# Side-chain swaps in a nanobody against a bacterial TPR repeat protein

The target is a bacterial tetratricopeptide TPR_2 repeat protein.

Target sequence: MKGYRGVFSKMGENLLERYVEDLLKELQEKPNDVDLMMKLGVAYVRLKKIEEARNIYKKLKELDPHKAKELLDMIYEL

Starting nanobody, numbered sequentially along the chain: QLQLVESGGGLVQPGGSLRLSCEASGSTIIPNYMAWYRQAPGKQRELVAWIPNTGRPNYADSVKGRFTISRDNAKNTVYLQMNSLRPEDTAIYYCAALTLGEYQLQLHWGKGTPVTVSS

Predicted structure:
Amino acid sequence: MKGYRGVFSKMGENLLERYVEDLLKELQEKPNDVDLMMKLGVAYVRLKKIEEARNIYKKLKELDPHKAKELLDMIYEL
Amino acid sequence: QLQLVESGGGLVQPGGSLRLSCEASGSTIIPNYMAWYRQAPGKQRELVAWIPNTGRPNYADSVKGRFTISRDNAKNTVYLQMNSLRPEDTAIYYCAALTLGEYQLQLHWGKGTPVTVSS
Repeated sequence: MKGYRGVFSKMGENLLERYVEDLLKELQEKPNDVDLMMKLGVAYVRLKKIEEARNIYKKLKELDPHKAKELLDMIYEL
Repeated sequence: QLQLVESGGGLVQPGGSLRLSCEASGSTIIPNYMAWYRQAPGKQRELVAWIPNTGRPNYADSVKGRFTISRDNAKNTVYLQMNSLRPEDTAIYYCAALTLGEYQLQLHWGKGTPVTVSS
């Protein structure tokens, strides 16, 4: 059940979760910052939090359709 | 390719101190986070201390007050000052770096430096 490339991913996930927490704080102060949104979306994809990544896509689409397309492609290439 | 090289491990008596260093090289990217993990024999690797590129340190409860993480972005190096060492701190200590370049989020690992705390 547990053999693993995921052992490496699992340990990296706790650091990546800290990164997400920091990005969420920064985004509260800069709610329309496209670069922060993109970083957050990418981090959510790597954590396999697809619904959260889609929510970022929806907001990003209104602000920067090109970056939104890039994020959408990452979501569906998983 | 970012490479991480740890140094400073060794044998120390309980109550002693060690200072670990980890230099990141092979890239000009400053990692978003740098961290220390450790793996004791027979246990899973655990996150011990981590620090974003802004320099605000964070710690696991088991090491708070005894370990200090710091970072020198100009040297792309992270440090772990370990004080009041205990036998349960015996482990291989691994440096880790989280980078985001061109929307590729990558986690990089060093090879580890062994720390033994024993009489």

All structures and effects on binding described here are computed predictions, not measurements.

## N32E

What happens when Asn32, in the binder's CDR1 loop, becomes glutamate?

Prediction: The swap is expected to help. Asn32 simply rests against target Tyr19, whereas Glu32 keeps that contact, hydrogen-bonds to the tyrosine and forms a salt bridge with target Lys39. The added reach and negative charge probably account for the gain. N32E is carried forward in the best design so far.

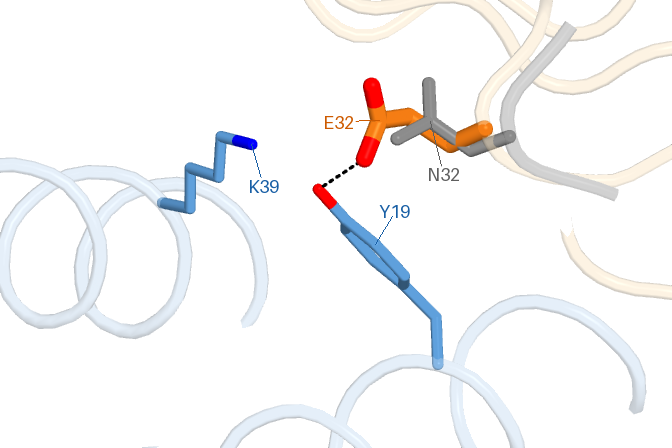
N32E beside target Tyr19 and Lys39, with the old side chain gray, the new one orange and target residues blue. In every panel, a dashed line is a polar contact in that particular model; the text counts only contacts that most of the models share.

## E32F+W50Q

How does the binder fare with phenylalanine at 32 and glutamine replacing Trp50 in CDR2?

Prediction: It ranks far lower, and both swaps are dropped. The pair removes the glutamate that bonds to target Tyr19 and Lys39, along with the tryptophan ring lying against target Leu15 and Arg18. The variant cannot be placed reliably on the target, so its new contacts are unknown.

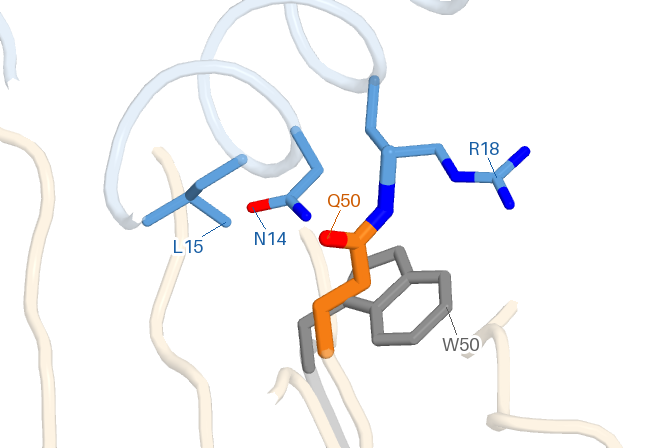
W50Q with target Asn14, Leu15 and Arg18.

## E32W

What if binder Glu32 alone changes, to tryptophan?

Prediction: This variant is predicted to bind more weakly, so Glu32 stays. Trp32 still touches target Tyr19 but gives up the hydrogen bond and the salt bridge, and binder Tyr33 loses contact with target Arg18. A large ring appears to be a poor substitute for those polar interactions.

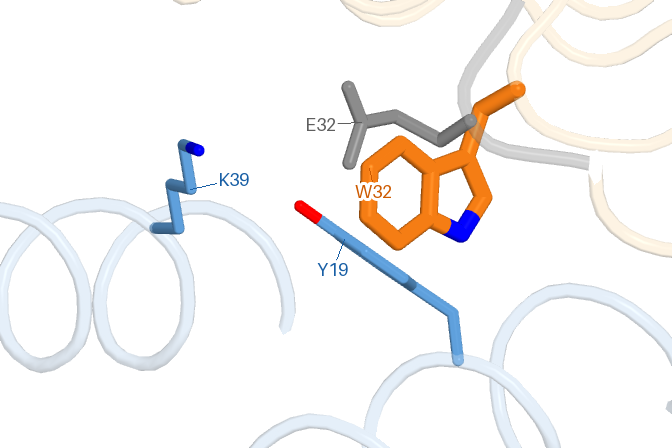
E32W with target Tyr19 and Lys39.

## Y103L

What does leucine do in place of Tyr103 in the binder's CDR3?

Prediction: The ranking is about unchanged, and the swap is not kept at this step. Tyr103 hydrogen-bonds to target Asp35 and Lys67 and lies against Met38 and Val42. Leucine cannot make those bonds and instead meets target Met38, Glu70 and Met74. The two sets of contacts seem to be of similar worth.

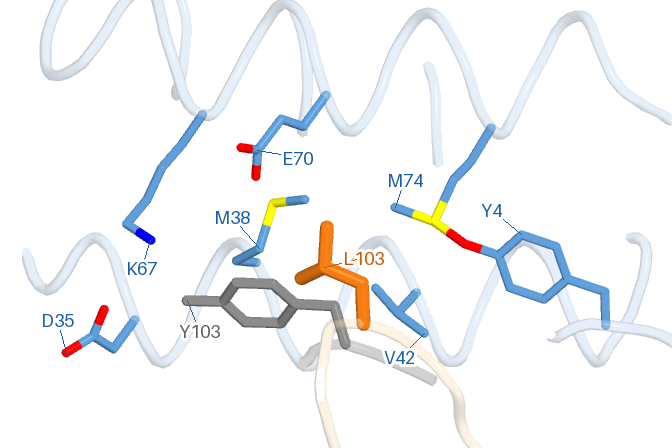
Y103L among target Tyr4, Asp35, Met38, Val42, Lys67, Glu70 and Met74.

## L105F

How does enlarging the binder's CDR3 residue Leu105 to phenylalanine affect the design?

Prediction: It ranks about level with the best design so far, which keeps leucine. Leu105 sits against target Val42, Ala43 and Arg46, and the ring extends this to target Phe8, Leu16 and Tyr19. The largely hydrophobic patch appears to have room for it, though the added contacts bring no clear benefit.

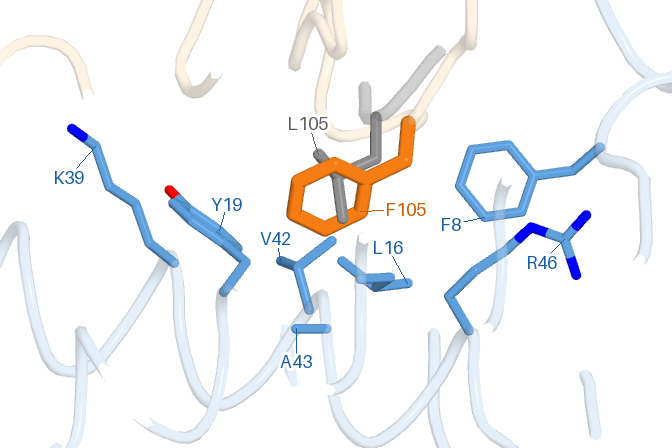
L105F among target Phe8, Leu16, Tyr19, Val42, Ala43 and Arg46.

## Y33H+W50Q

What follows from histidine at binder position 33 in CDR1, together with glutamine at 50?

Prediction: Little change in binding is expected, and neither swap is adopted. Like tyrosine, His33 contacts target Leu15, Arg18 and Tyr19 and hydrogen-bonds to Asp22. Gln50 preserves the tryptophan's contacts with target Leu15 and Arg18. Its tolerance here suggests that W50Q is not the sole cause of the large drop with E32F+W50Q.

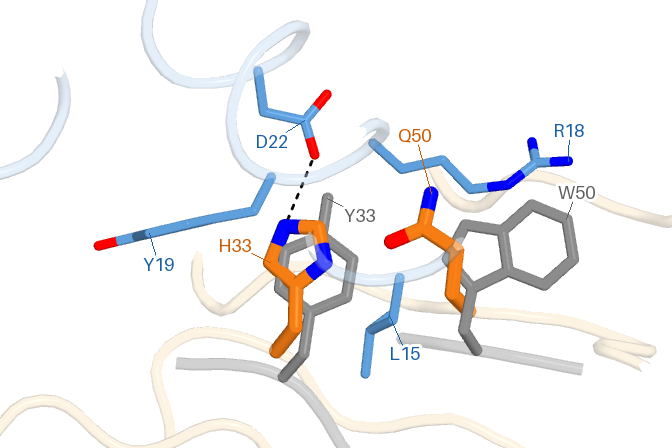
Y33H+W50Q with target Leu15, Arg18, Tyr19 and Asp22.

## R56K+L107F

What if the binder takes lysine for Arg56 in CDR2 and phenylalanine for Leu107 in CDR3?

Prediction: The design ranks about the same, and the pair is set aside. Neither residue at 56 engages the target steadily. Phe107 keeps the leucine's contacts with target Phe8 and Gly12 and adds Leu15. Elsewhere, binder Trp109 gains target Met11 while binder Leu98 loses target Phe8, so gains and losses may cancel.

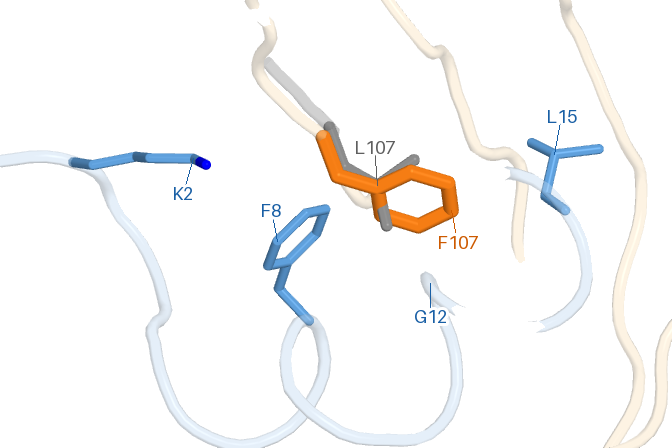
L107F with target Lys2, Phe8, Gly12 and Leu15.

## R56Y+L105I

How do tyrosine at binder position 56 and isoleucine at 105 compare with arginine and leucine?

Prediction: Together they are expected to hurt and are not kept. Position 56 still has no lasting contact. Ile105 retains the leucine's partners and adds target Leu16, Tyr19 and a backbone hydrogen bond to Arg46, but binder Leu98 and Leu107 both lose target Phe8. Branching near the backbone may disturb neighboring packing, although this step does not separate the swaps.

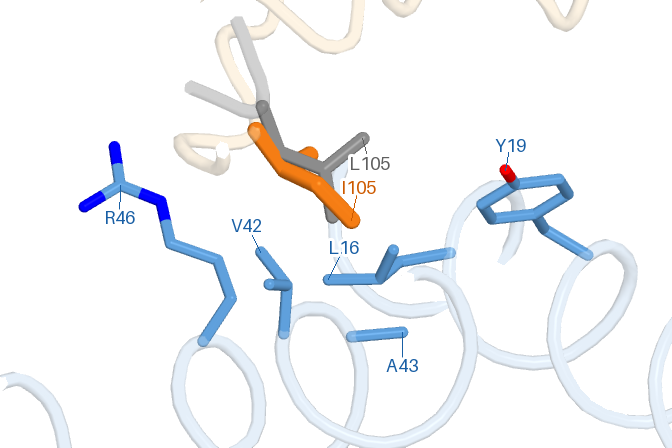
L105I with target Leu16, Tyr19, Val42, Ala43 and Arg46.

## L105S

What is the effect of a small, polar serine at binder position 105?

Prediction: The variant is predicted to bind more weakly, and Leu105 remains. Of the leucine's target partners, Val42, Ala43 and Arg46, serine keeps only Arg46. The binder shifts, its Glu32 loses the bonds to target Tyr19 and Lys39, and its Leu100 also leaves that lysine. Hydrophobic bulk at 105 probably helps seat the wider interface.

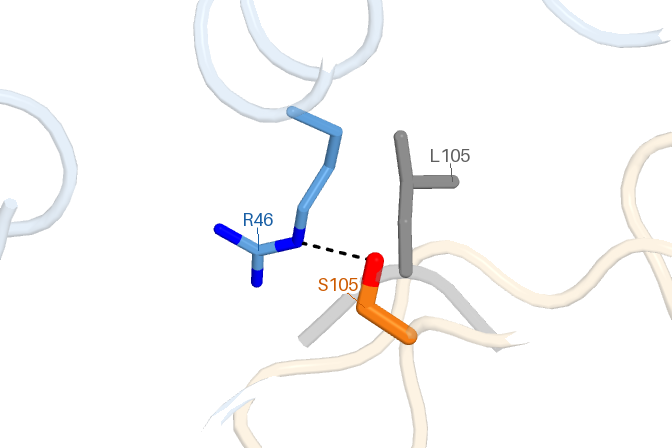
L105S near target Arg46, with the old binder overlaid on the new pose.

## L98W

What happens when Leu98, in the binder's CDR3, becomes tryptophan?

Prediction: The design ranks far lower, so leucine stays. Leu98 lies against target Phe8 and Tyr19, while the tryptophan variant yields no dependable bound arrangement. The double ring may be too large for the space, but there are no new contacts to confirm this.

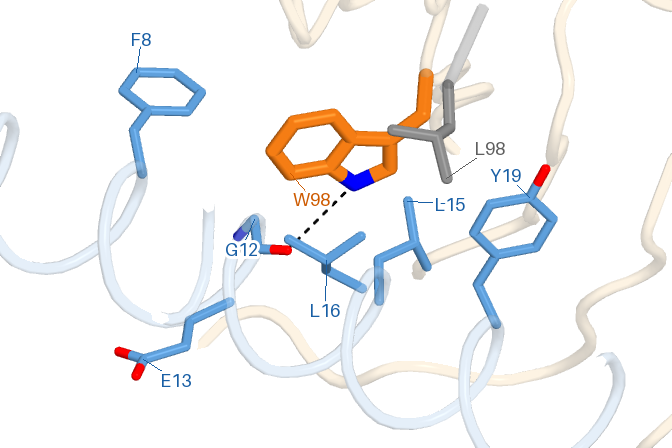
L98W with target Phe8, Gly12, Glu13, Leu15, Leu16 and Tyr19.

## P52S+L105V

How does the binder respond to serine for Pro52 in CDR2, combined with valine at 105?

Prediction: The pair is expected to hurt and is left out. Pro52 only grazes target Asp22, and serine is similarly peripheral, brushing Asp22 and Glu26. Val105 touches target Leu16 and Arg46 but loses Val42 and Ala43. That loss, also seen with L105S, is a plausible cause, though P52S may contribute.

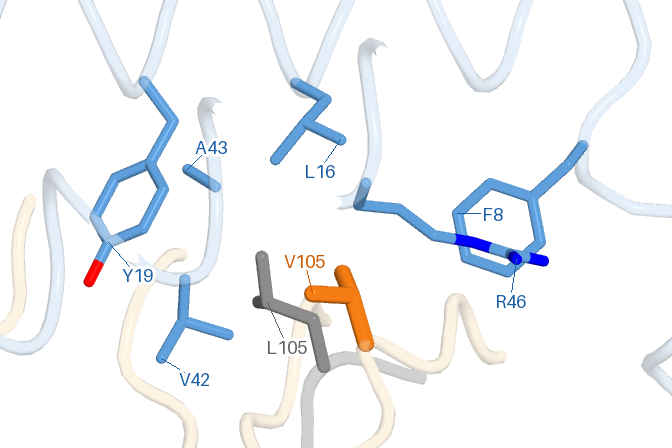
L105V among target Phe8, Leu16, Tyr19, Val42, Ala43 and Arg46.

## Y33T+P52A

What if binder Tyr33 becomes threonine and Pro52 becomes alanine?

Prediction: This variant is predicted to bind much more tightly and becomes the best design so far, with Glu32 retained. Tyr33 contacts target Leu15, Arg18 and Tyr19 and hydrogen-bonds to Asp22, whereas Thr33 touches only Leu15. Ala52, like proline, just skims target Asp22. These contacts do not explain the gain. Smaller side chains might let neighbors settle more favorably, but neither swap can be credited alone.

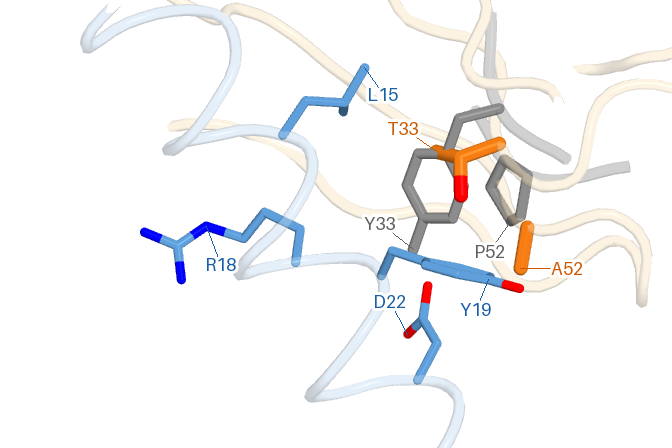
Y33T+P52A with target Leu15, Arg18, Tyr19 and Asp22.

## Y103L+L107V

On this background, what do leucine at 103 and valine at 107 do in the binder's CDR3?

Prediction: The design ranks higher, and both swaps are carried forward. Leu103 keeps target Met38 and Met74, adds Glu70, and gives up Val42 and the hydrogen bond to Lys67. Val107 touches target Phe8 and Gly12, as leucine does. In the binder's framework, Tyr37 gains hydrogen bonds to target Asn14 and the Leu15 backbone, and Leu47 moves from target Asn14 to Arg18.

Y103L alone makes little difference in the earlier step, so the gain may come from L107V, the combination or the changed background.

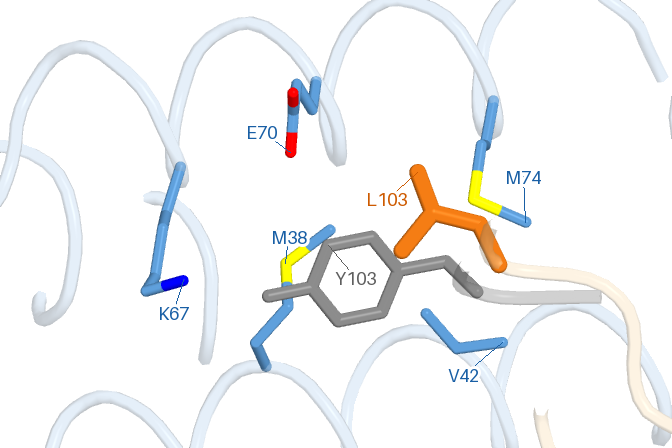
Y103L with target Met38, Val42, Lys67, Glu70 and Met74.

## W50Y+L98P

What comes of tyrosine at binder position 50 together with proline at 98?

Prediction: The pair is expected to hurt badly and is discarded. In the best design so far, Trp50 leans on target Arg18 and hydrogen-bonds to Asp22, while Leu98 nestles against target Leu15, Leu16 and Tyr19. The variant's modelled complex is too uncertain to read. Proline could both remove packing and constrain the loop, but its effect is not isolated.

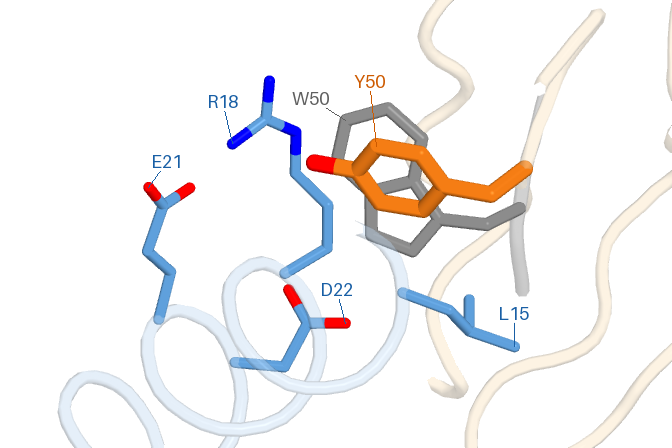
W50Y with target Leu15, Arg18, Glu21 and Asp22.

## L98Y

How does tyrosine fare as the only swap, at binder position 98?

Prediction: It is predicted to bind much more weakly, and Leu98 is retained. Tyr98 keeps target Leu15 and Leu16 but trades Tyr19 for Gly12, hydrogen-bonding to that glycine's backbone. Taken with L98W, this suggests that a large aromatic side chain fits poorly against this stretch of helix, even when it adds a hydrogen bond.

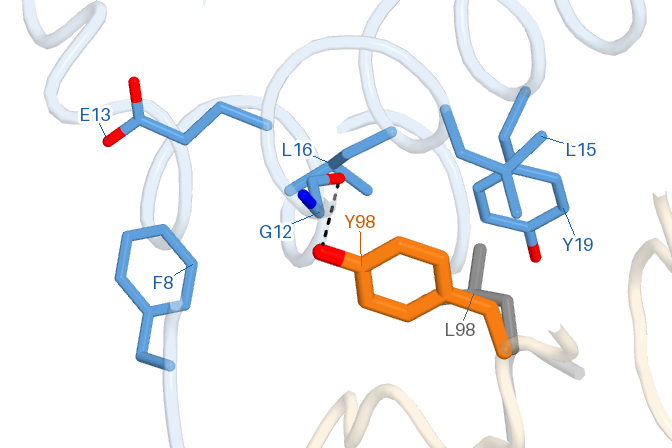
L98Y with target Phe8, Gly12, Glu13, Leu15, Leu16 and Tyr19.

## L98I

What about isoleucine at the same binder position?

Prediction: The ranking hardly moves, and leucine stays. Ile98 meets the same target residues, Leu15, Leu16 and Tyr19. Binder Leu105 adds contact with target Tyr19 and a backbone hydrogen bond to Arg46, without evident benefit. An aliphatic side chain of this size seems to suit 98 with either branching pattern.

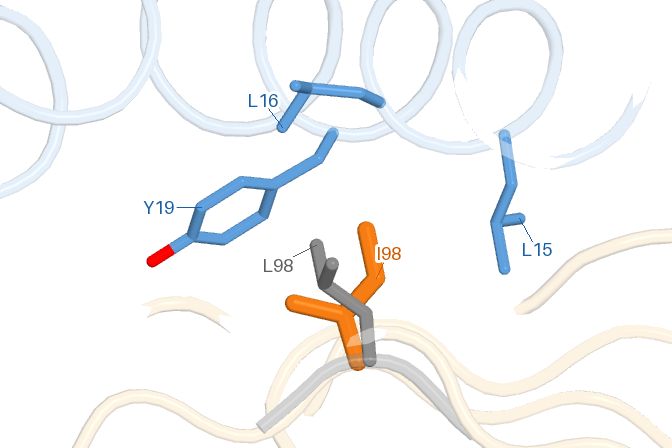
L98I with target Leu15, Leu16 and Tyr19.

## L100I+Q104I

What if the binder's CDR3 residues Leu100 and Gln104 both become isoleucine?

Prediction: Binding is expected to stay about the same, so neither swap is kept. Ile100 preserves the contact with target Lys39 and adds Val42. Gln104 only brushes target Lys2, and Ile104 has no steady partner. A conservative swap paired with a peripheral one plausibly leaves the interface much as it is.

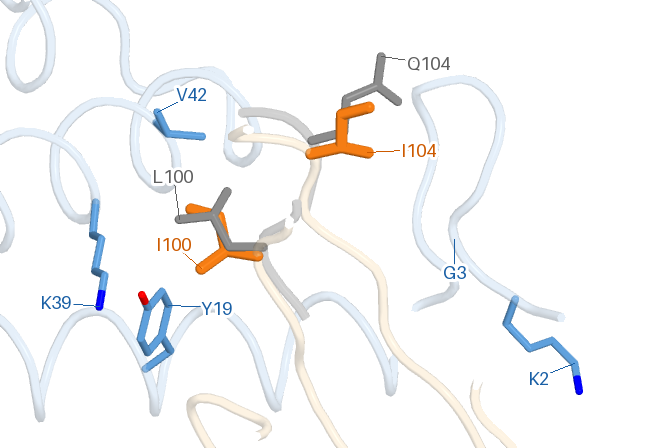
L100I+Q104I with target Lys2, Gly3, Tyr19, Lys39 and Val42.

## L98I+Q104E

How does isoleucine at binder position 98 combine with glutamate at 104?

Prediction: The variant ranks about level and is not adopted. Ile98 again matches the leucine's contacts, and Glu104 forms no lasting interaction, even with target Lys2. Binder Arg56 gains a salt bridge to target Asp22 but also nears the like-charged Lys25, and binder Leu105 loses target Arg46. These effects may offset one another.

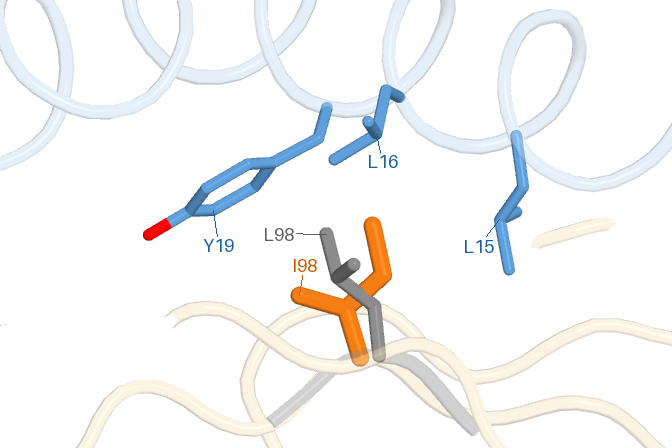
L98I beside target Leu15, Leu16 and Tyr19.

## W50Y+L98Y

What happens with tyrosine at both 50 and 98 of the binder?

Prediction: The design ranks far lower, and both swaps are dropped. Tyr50 touches target Leu15 and Arg18 but lacks the tryptophan's hydrogen bond to Asp22. Tyr98 again exchanges target Tyr19 for Gly12, which binder Val107 no longer touches. Since L98Y alone causes a large predicted drop, it is probably enough to explain this one.

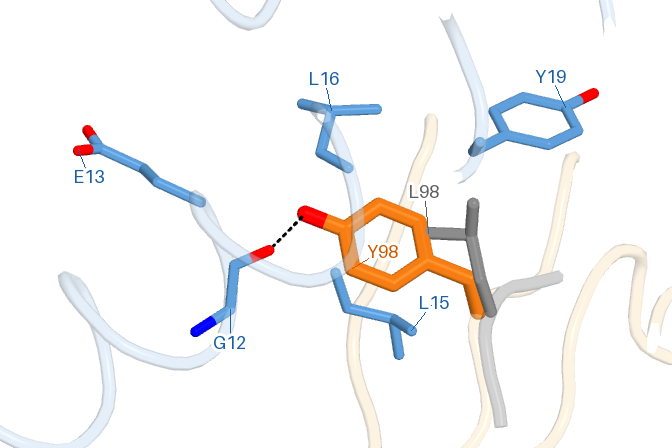
L98Y with target Gly12, Glu13, Leu15, Leu16 and Tyr19.

## N32E+Y33T+P52A+Y103L+L107V

Which design ranks highest overall?

Prediction: The one carrying these five swaps, which is predicted to bind much more tightly than the starting nanobody and has a confidently modelled interface.

Final sequence: QLQLVESGGGLVQPGGSLRLSCEASGSTIIPETMAWYRQAPGKQRELVAWIANTGRPNYADSVKGRFTISRDNAKNTVYLQMNSLRPEDTAIYYCAALTLGELQLQVHWGKGTPVTVSS

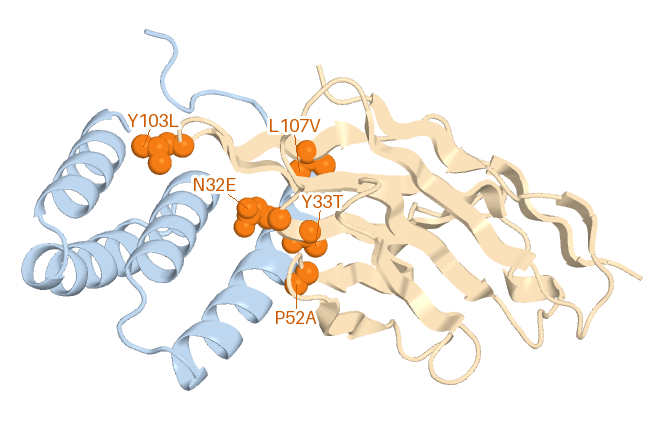
The whole final complex, with the target pale blue, the binder pale orange and side chains that differ from the start as orange spheres.

What does this target want from a binder?

The predictions favor hydrophobic CDR3 side chains of suitable size against the target's helices. Binder position 98 suits leucine or isoleucine, facing target Leu15, Leu16 and Tyr19. Position 105 suits leucine or phenylalanine, reaching target Val42, Ala43 and Arg46, and 100 accepts leucine or isoleucine beside target Lys39. Binder Leu103 and Val107 are favored as a pair, as are the small Thr33 and Ala52.

Among polar contacts, the predictions favor glutamate at binder position 32, bonded to target Tyr19 and Lys39. In the final model, binder Trp50 hydrogen-bonds to target Asp22, and the framework's Tyr37, Arg45 and Trp109 gather around target Met11, though no step varies those framework residues.

The predictions argue against large aromatic residues at binder positions 32 and 98, and against serine at 105. Proline at 98 and valine or isoleucine at 105 also look unfavorable, with less certainty because each appears only alongside another swap.